# Fitting a minibinder to the edge of an FtsQ/DivIB domain

Let us begin with a lysine. It projects from an exposed strand, right beside an aspartate, and four side chains of our starting binder gather around it. It belongs to our target, a cell division protein with an FtsQ/DivIB C-terminal domain, from unclassified Gammaproteobacteria.

Here is the target: MKIKNTAILLILFLGFSAFSKNDENTMKNCHFLLNKESCLSQNGDFFKNKGAVKSDLVNLFGNEEDSLILIDNFYEIQKGILPHSLIIKSISKSRSGNINVLLKENQQIRLQQHKLKEQLLHLNLLLTSKKSKKLMNNFQSIDLRYKDKIAIKHF

And here is the 66-residue minibinder: MKLSELFVAYTIIFKKTGDVINIFFIIADDESEEDWRKRILKDIFSEIPREDIESINPELFDLTAN

Folding the sequences together gives this model.
Amino acid sequence: MKIKNTAILLILFLGFSAFSKNDENTMKNCHFLLNKESCLSQNGDFFKNKGAVKSDLVNLFGNEEDSLILIDNFYEIQKGILPHSLIIKSISKSRSGNINVLLKENQQIRLQQHKLKEQLLHLNLLLTSKKSKKLMNNFQSIDLRYKDKIAIKHF
Amino acid sequence: MKLSELFVAYTIIFKKTGDVINIFFIIADDESEEDWRKRILKDIFSEIPREDIESINPELFDLTAN
């Protein structure tokens, strides 16, 4: 005769404990969500999203082979804009090097991989000065991809 | 290298929507006001038809590290 209830309870208890430990360790190594499909470590290692993903992870969108570049872009951009209380929700990068940054308050910053540091320096200059900062108040999007101009749309 | 930039901000308001955009243009140190106004308006009107614009206003910004 099968021992239904006792065997089921023991199996569920052991499975639950093992499942919880594995998910906790996986979640500690999951720093980004790549293409809403894969966890990505800060070192660029992939592993499958097993459905227990923190809701506050930064989303990266782009080619898997560019994962280290996407991580580097995130840290460089976030470092540049954090002093202005701007927090990244996601980054999307095209093969042509266009970088779309979505902020937690749903503003957008449009950047190009080429001369990224110069673009971030211009952005910081505009956000630091009280006079120019007033014109950028309540911005919806900032486009820094042009050589000689910066375009700002408002809500 | 020290970033030292002279900007002019153009505020553009659209007739149909009332939408507002600001475009900051980098100005060369030796570029006269007549020269940069002409250059910038040519750039703006190449992308935005004049008939769509309610108003267009410049403001000069010296955004050096002074």

That lysine is K149. The binder's second strand pairs with the target backbone from D148 to H154, while its first and third strands meet a helical surface that includes L125, K131 and L135. Every structure and outcome we discuss is computed, not measured.

Each variant is compared with its parent, the best design so far. Replacements are always in the binder, and residues numbered above 100 are always the target's.

## 1. A9V and E54V

A9, on the first strand, grazes L135, while E54, on the third, has no lasting target contact. The variant scores about level with the parent, which we keep. Valine still only brushes L135, so the extra carbons apparently bury little.

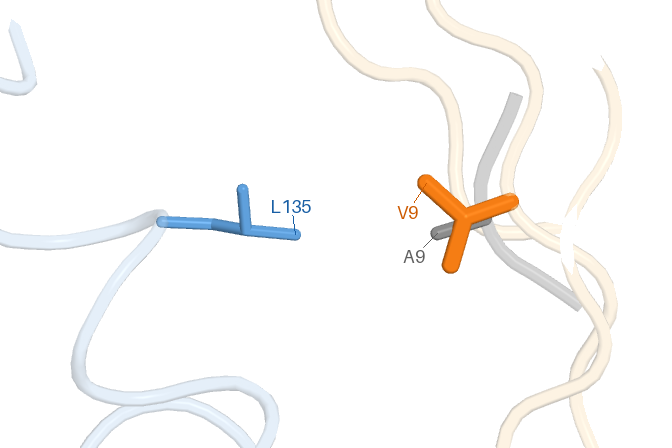
A9V beside L135, with the old side chain gray, the new one orange and the target blue. In every panel, a dashed line is a polar contact in that particular model; the text goes by what most predictions agree on, which may be fewer bonds.

## 2. A9G, I21L and F25Y

Here A9 changes along with two second-strand residues: I21, which rests on K153, and F25, which rests on K149. Predicted binding is essentially unchanged, and the parent stays. G9 loses touch and L21 makes only glancing contacts, but Y25 still covers K149, suggesting that either ring serves.

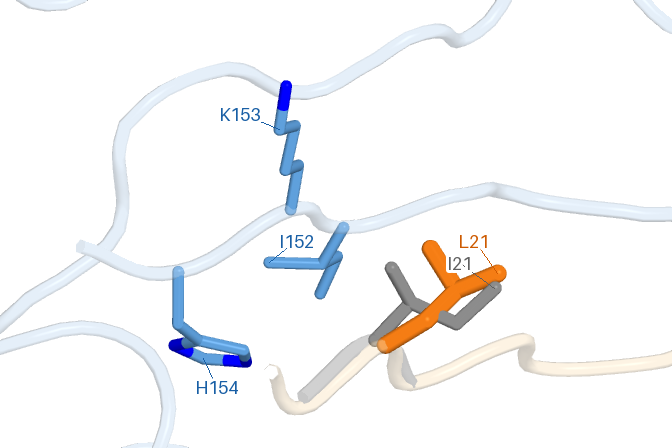
I21L near target I152, K153 and H154.

## 3. F25I

Now the ring against K149 becomes a branched aliphatic group. This is computed to be unfavorable. I25 still touches the lysine, although binder L60 loses its backbone hydrogen bond to K131. Perhaps a flat ring supports the lysine's long hydrocarbon stem better.

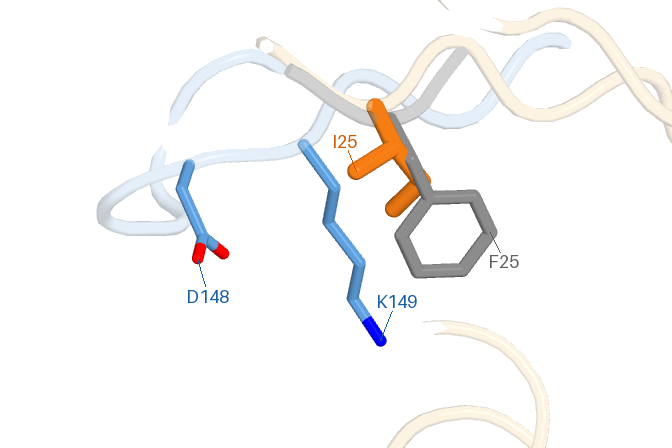
F25I with target D148 and K149.

## 4. F24Y

Next door, F24 points to the opposite face of the sheet, among L126, S132, L135 and I152, while its backbone pairs with I150. Adding one hydroxyl is predicted to impair binding severely. Y24 keeps all those partners except S132, and the bond from binder L60 to K131 disappears. The likely cost is burying a polar group in a greasy pocket.

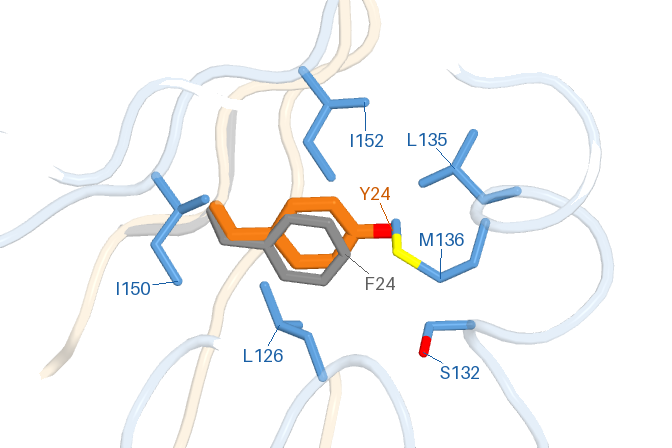
F24Y among target L126, S132, L135, M136, I150 and I152.

## 5. N22H and E47Q

N22 pairs with the I152 backbone and hydrogen-bonds to H154; E47, on the binder's helix, forms a salt bridge with K149. The variant scores below the parent. H22 keeps both bonds and reaches L135, but Q47 hardly meets K149. The missing charge may be responsible, though we cannot separate it from the added bulk at 22.

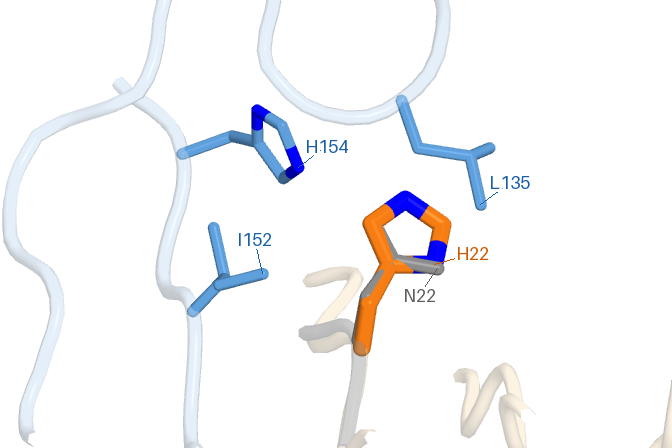
N22H beside target L135, I152 and H154.

## 6. E5V, F24M and D43P

E5 lies against L125, F24 occupies the pocket, and helical D43 bridges to K149 while sitting near the like-charged D148. Together, the replacements are computed to be strongly unfavorable. V5 retains L125, but M24 loses I152, P43 leaves the interface, and binder R39 loses its bridge to D148. Proline may distort the helix, and altered pocket packing could add to the cost.

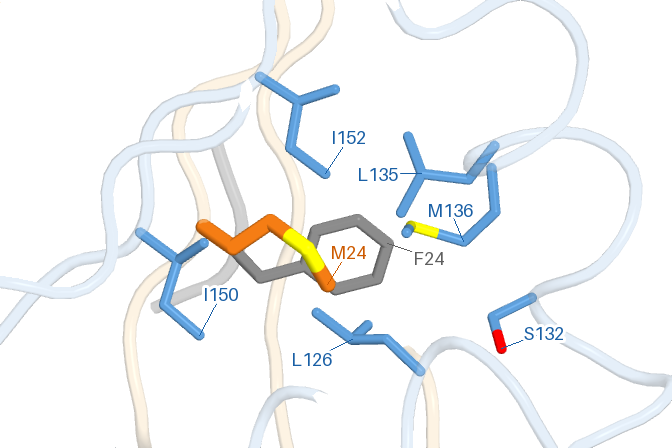
F24M among target L126, S132, L135, M136, I150 and I152.

## 7. F7L and F61G

Consider two rings facing the helical surface: first-strand F7 on L125, and third-strand F61 on K131, S132 and L135. Replacing both is predicted to impair binding. L7 actually gains contacts, with L126 and K131, whereas G61 makes none. Uncovering the patch beneath F61 seems the likelier cause.

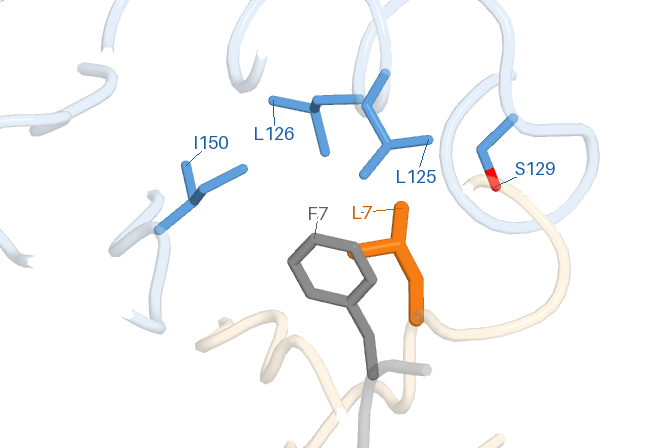
F7L near target L125, L126, S129 and I150.

## 8. F24P, I26K and E59I

Along with the pocket residue F24, we change I26, which touches D148 and pairs with its backbone, and E59, which bridges to K131. This variant scores far below the parent. K26 keeps its hold on D148, but P24 misses L126 and L135, and the salt bridges from binder residues 39 and 59 vanish. An underfilled pocket and lost charge pairs probably both matter.

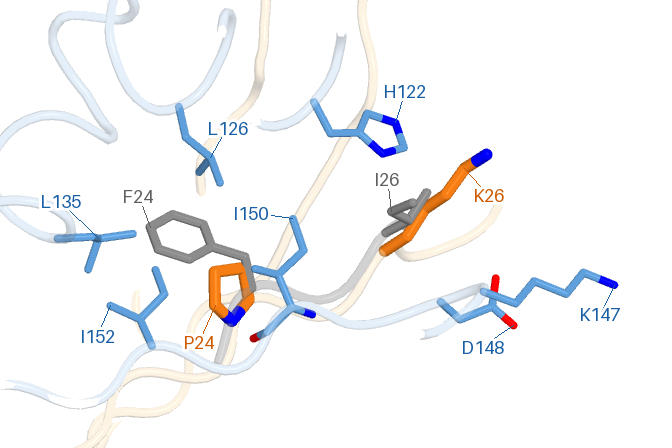
F24P and I26K with target H122, L126, L135, K147, D148, I150 and I152.

## 9. N22S

We return to N22, bonded to I152 and H154, and shorten it. The replacement is computed to be favorable, and this variant becomes the parent. Serine preserves both hydrogen bonds and also settles against H154. A small polar group may let that histidine approach more comfortably.

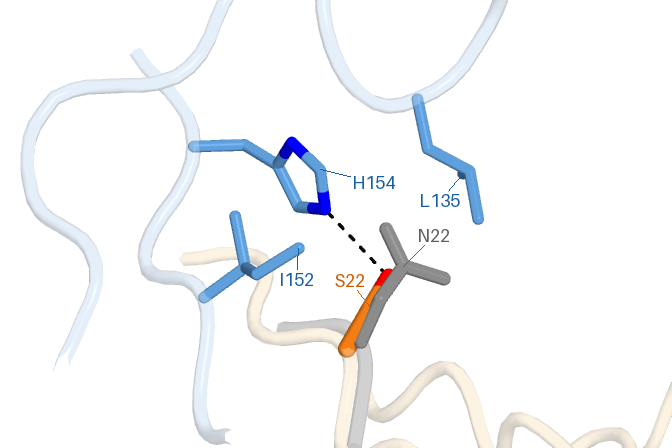
N22S beside target L135, I152 and H154.

## 10. F61L

What happens when F61, lying across K131, S132 and L135, becomes leucine? Predicted binding hardly moves, so phenylalanine stays. L61 touches only K131, while binder F24 picks up S132. A smaller hydrophobic group appears adequate here.

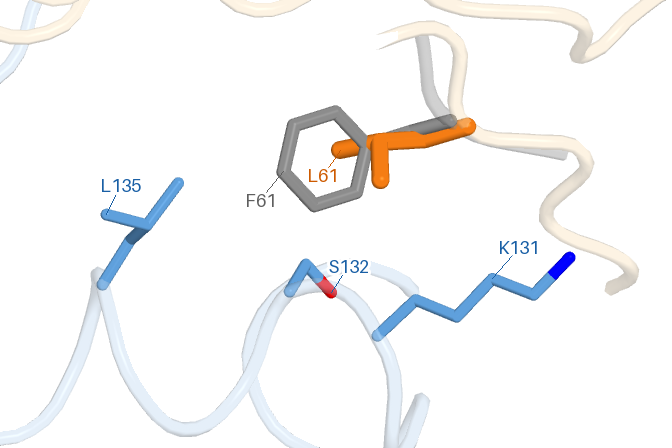
F61L facing target K131, S132 and L135.

## 11. V20Y and F25W

V20 touches H154 and pairs with its backbone, and F25 covers K149. Enlarging both is predicted to impair binding. W25 remains on the lysine, while Y20 gains a hydrogen bond to N138 but loses the backbone bond to H154. Fraying that end of the strand pairing is one plausible explanation.

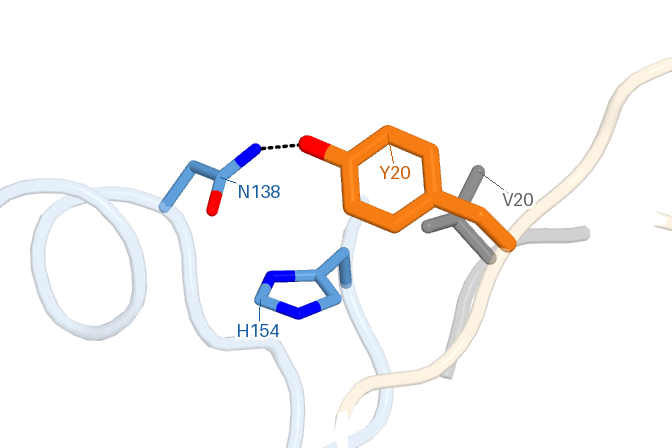
V20Y with target N138 and H154.

## 12. F24L and F25Y

In this parent, F24 contacts L126, L135 and I152, with F25 on K149. The double replacement scores above the parent, and we carry both forward. Each position keeps its partners, while binder F7 gains I150 and L63 gains L126. Leucine may let the surrounding sheet settle closer while keeping the pocket nonpolar, although neither replacement is tested alone.

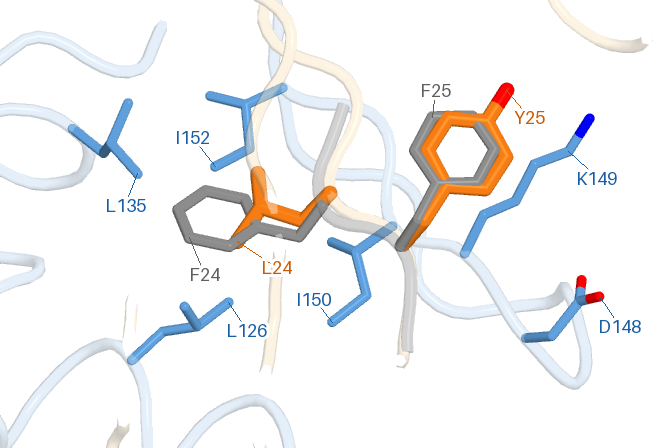
F24L and F25Y with target L126, L135, D148, K149, I150 and I152.

## 13. I26K, F61Y and D62K

I26 sits against D148, F61 leans on K131 and L135, and D62 just brushes K131. The combination is predicted to improve binding, giving us a new parent. Y61 adds S132, while K26 keeps only the backbone bond and K62 stays peripheral. Elsewhere, binder E5 bonds to H122 and E59 bridges to K134, though L24 loses L126. The new polar contacts may explain the gain, which we cannot assign to one replacement.

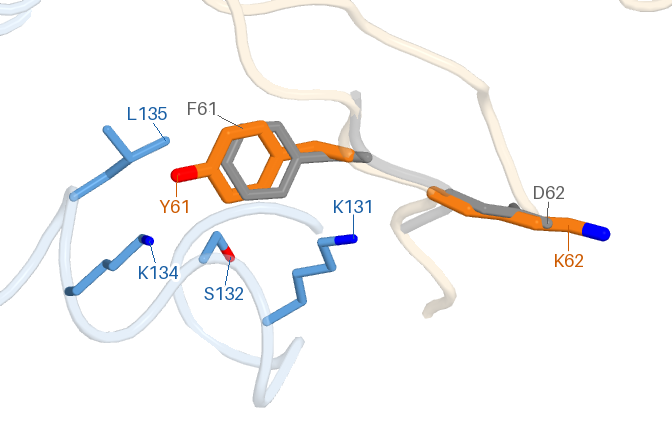
F61Y and D62K near target K131, S132, K134 and L135.

## 14. D19E, Y25F and Y61F

D19 scarcely reaches K153, Y25 covers K149, and Y61 spans K131, S132 and L135. Lengthening the acid and removing both hydroxyls is computed to be unfavorable. E19 gains a salt bridge to K153, but F61 loses S132, and the bridges from E47 to K149 and E59 to K134 disappear. The new charge pair apparently fails to repay those losses.

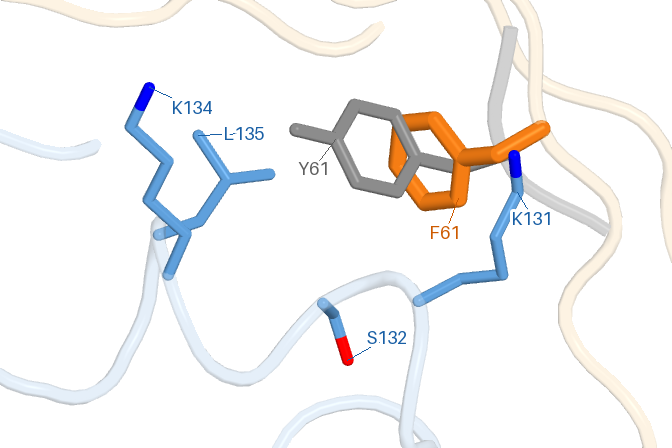
Y61F near target K131, S132, K134 and L135.

## 15. S22Y, L24M and L60Y

S22 bonds to I152 and H154, L24 touches L135 and I152, and the L60 backbone bonds to K131. The variant scores below the parent. Y22 and M24 add hydrophobic contacts, yet binder residues 20 and 22 lose their hydrogen bonds to H154, and Y60 loses its bond to K131. Crowding at 22 may be prying the strand end away.

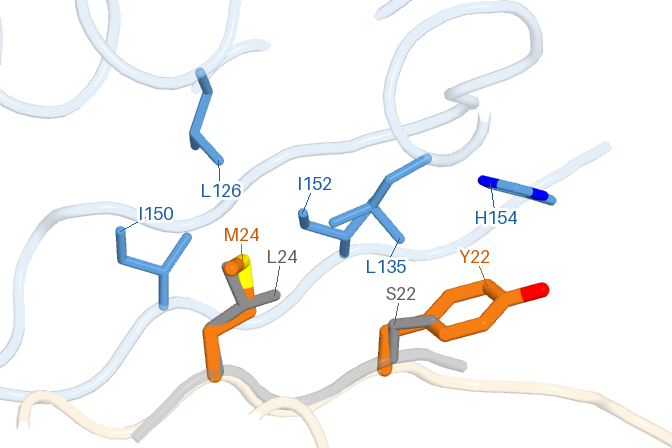
L24M and S22Y among target L126, L135, I150, I152 and H154.

## 16. Y61D

Now the ring over K131, S132 and L135 becomes a short acid. This is predicted to impair binding. Despite the lysines on that helix, D61 finds no stable partner, and binder E5 leaves L125 and lies near the like-charged E118. As with glycine, the patch seems to miss its nonpolar cover.

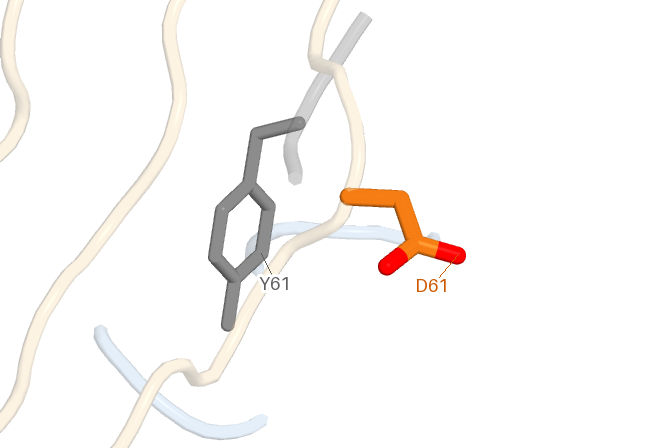
Y61D, with the old binder laid onto the new pose and no target residue close enough to draw.

## 17. L24T

L24, nestled against L135 and I152, becomes threonine, a residue common in strands. The variant scores far below the parent. The backbone bond to I150 survives, but both side-chain contacts go. Threonine is probably too short and too polar for this pocket.

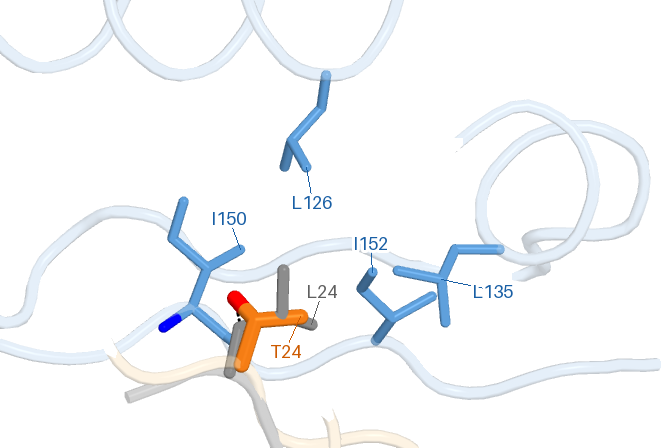
L24T among target L126, L135, I150 and I152.

## 18. L3W and K62N

In this parent, first-strand L3 only skims L125, as K62 does K131. The pair is computed to be roughly neutral and is not kept. W3 rests more fully on L125, and N62 remains marginal. The added contact brings no evident benefit, perhaps because it lies at the rim.

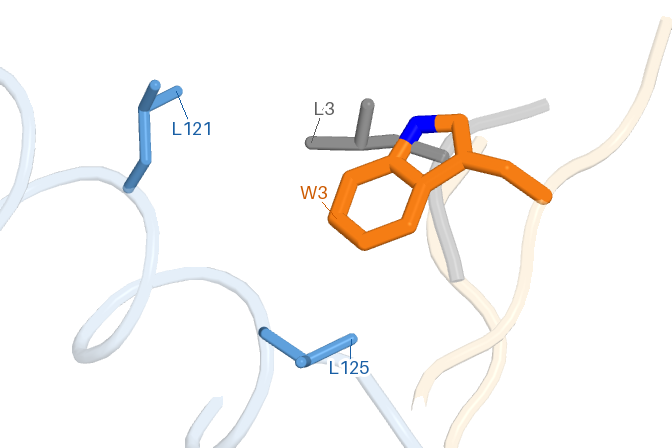
L3W beside target L121 and L125.

## 19. I21L

I21, lying against K153, changes to its isomer. The variant scores about the same as the parent, which stays. L21 only grazes I152, K153 and H154, suggesting that close packing here contributes little.

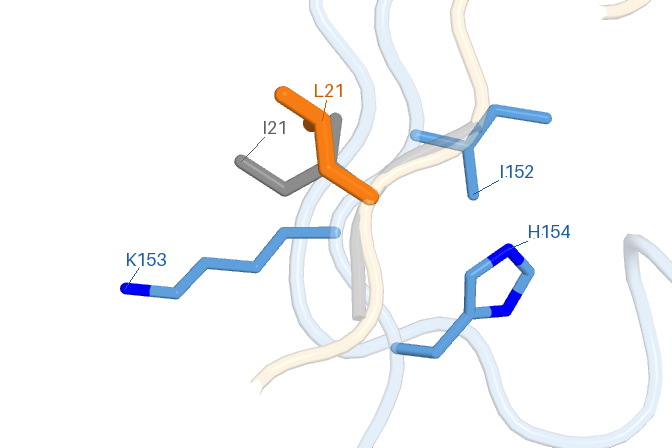
I21L alongside target I152, K153 and H154.

## What this target wants

The best design is variant 13, which carries N22S, F24L, F25Y, I26K, F61Y and D62K and scores far above the start, with a confidently predicted interface.

Its sequence is: MKLSELFVAYTIIFKKTGDVISILYKIADDESEEDWRKRILKDIFSEIPREDIESINPELYKLTAN

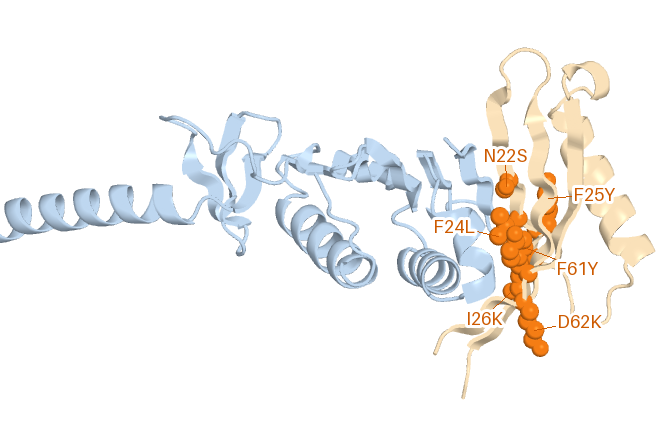
The final complex, with the target pale blue, the binder pale orange and side chains that differ from the start as orange spheres.

The predictions favor an unbroken strand pairing, with binder positions 20, 22, 24 and 26 bonded to the backbones of H154, I152, I150 and D148. Position 24 needs a nonpolar side chain, such as leucine or phenylalanine, that reaches L135 and I152. Position 22 does best with a small, polar serine.

Around that strand, the models favor hydrophobic cover at 61, with tyrosine in the best design. Our opening lysine, K149, is best served by phenylalanine or tyrosine at 25, with acids retained at 43 and 47.

The clearest things to avoid, each tested alone, are tyrosine or threonine at 24, isoleucine at 25 and aspartate at 61. With less certainty, since they come in combinations, the predictions also discourage rings at 20 or 22, proline at 24 or 43, methionine at 24 and glycine at 61.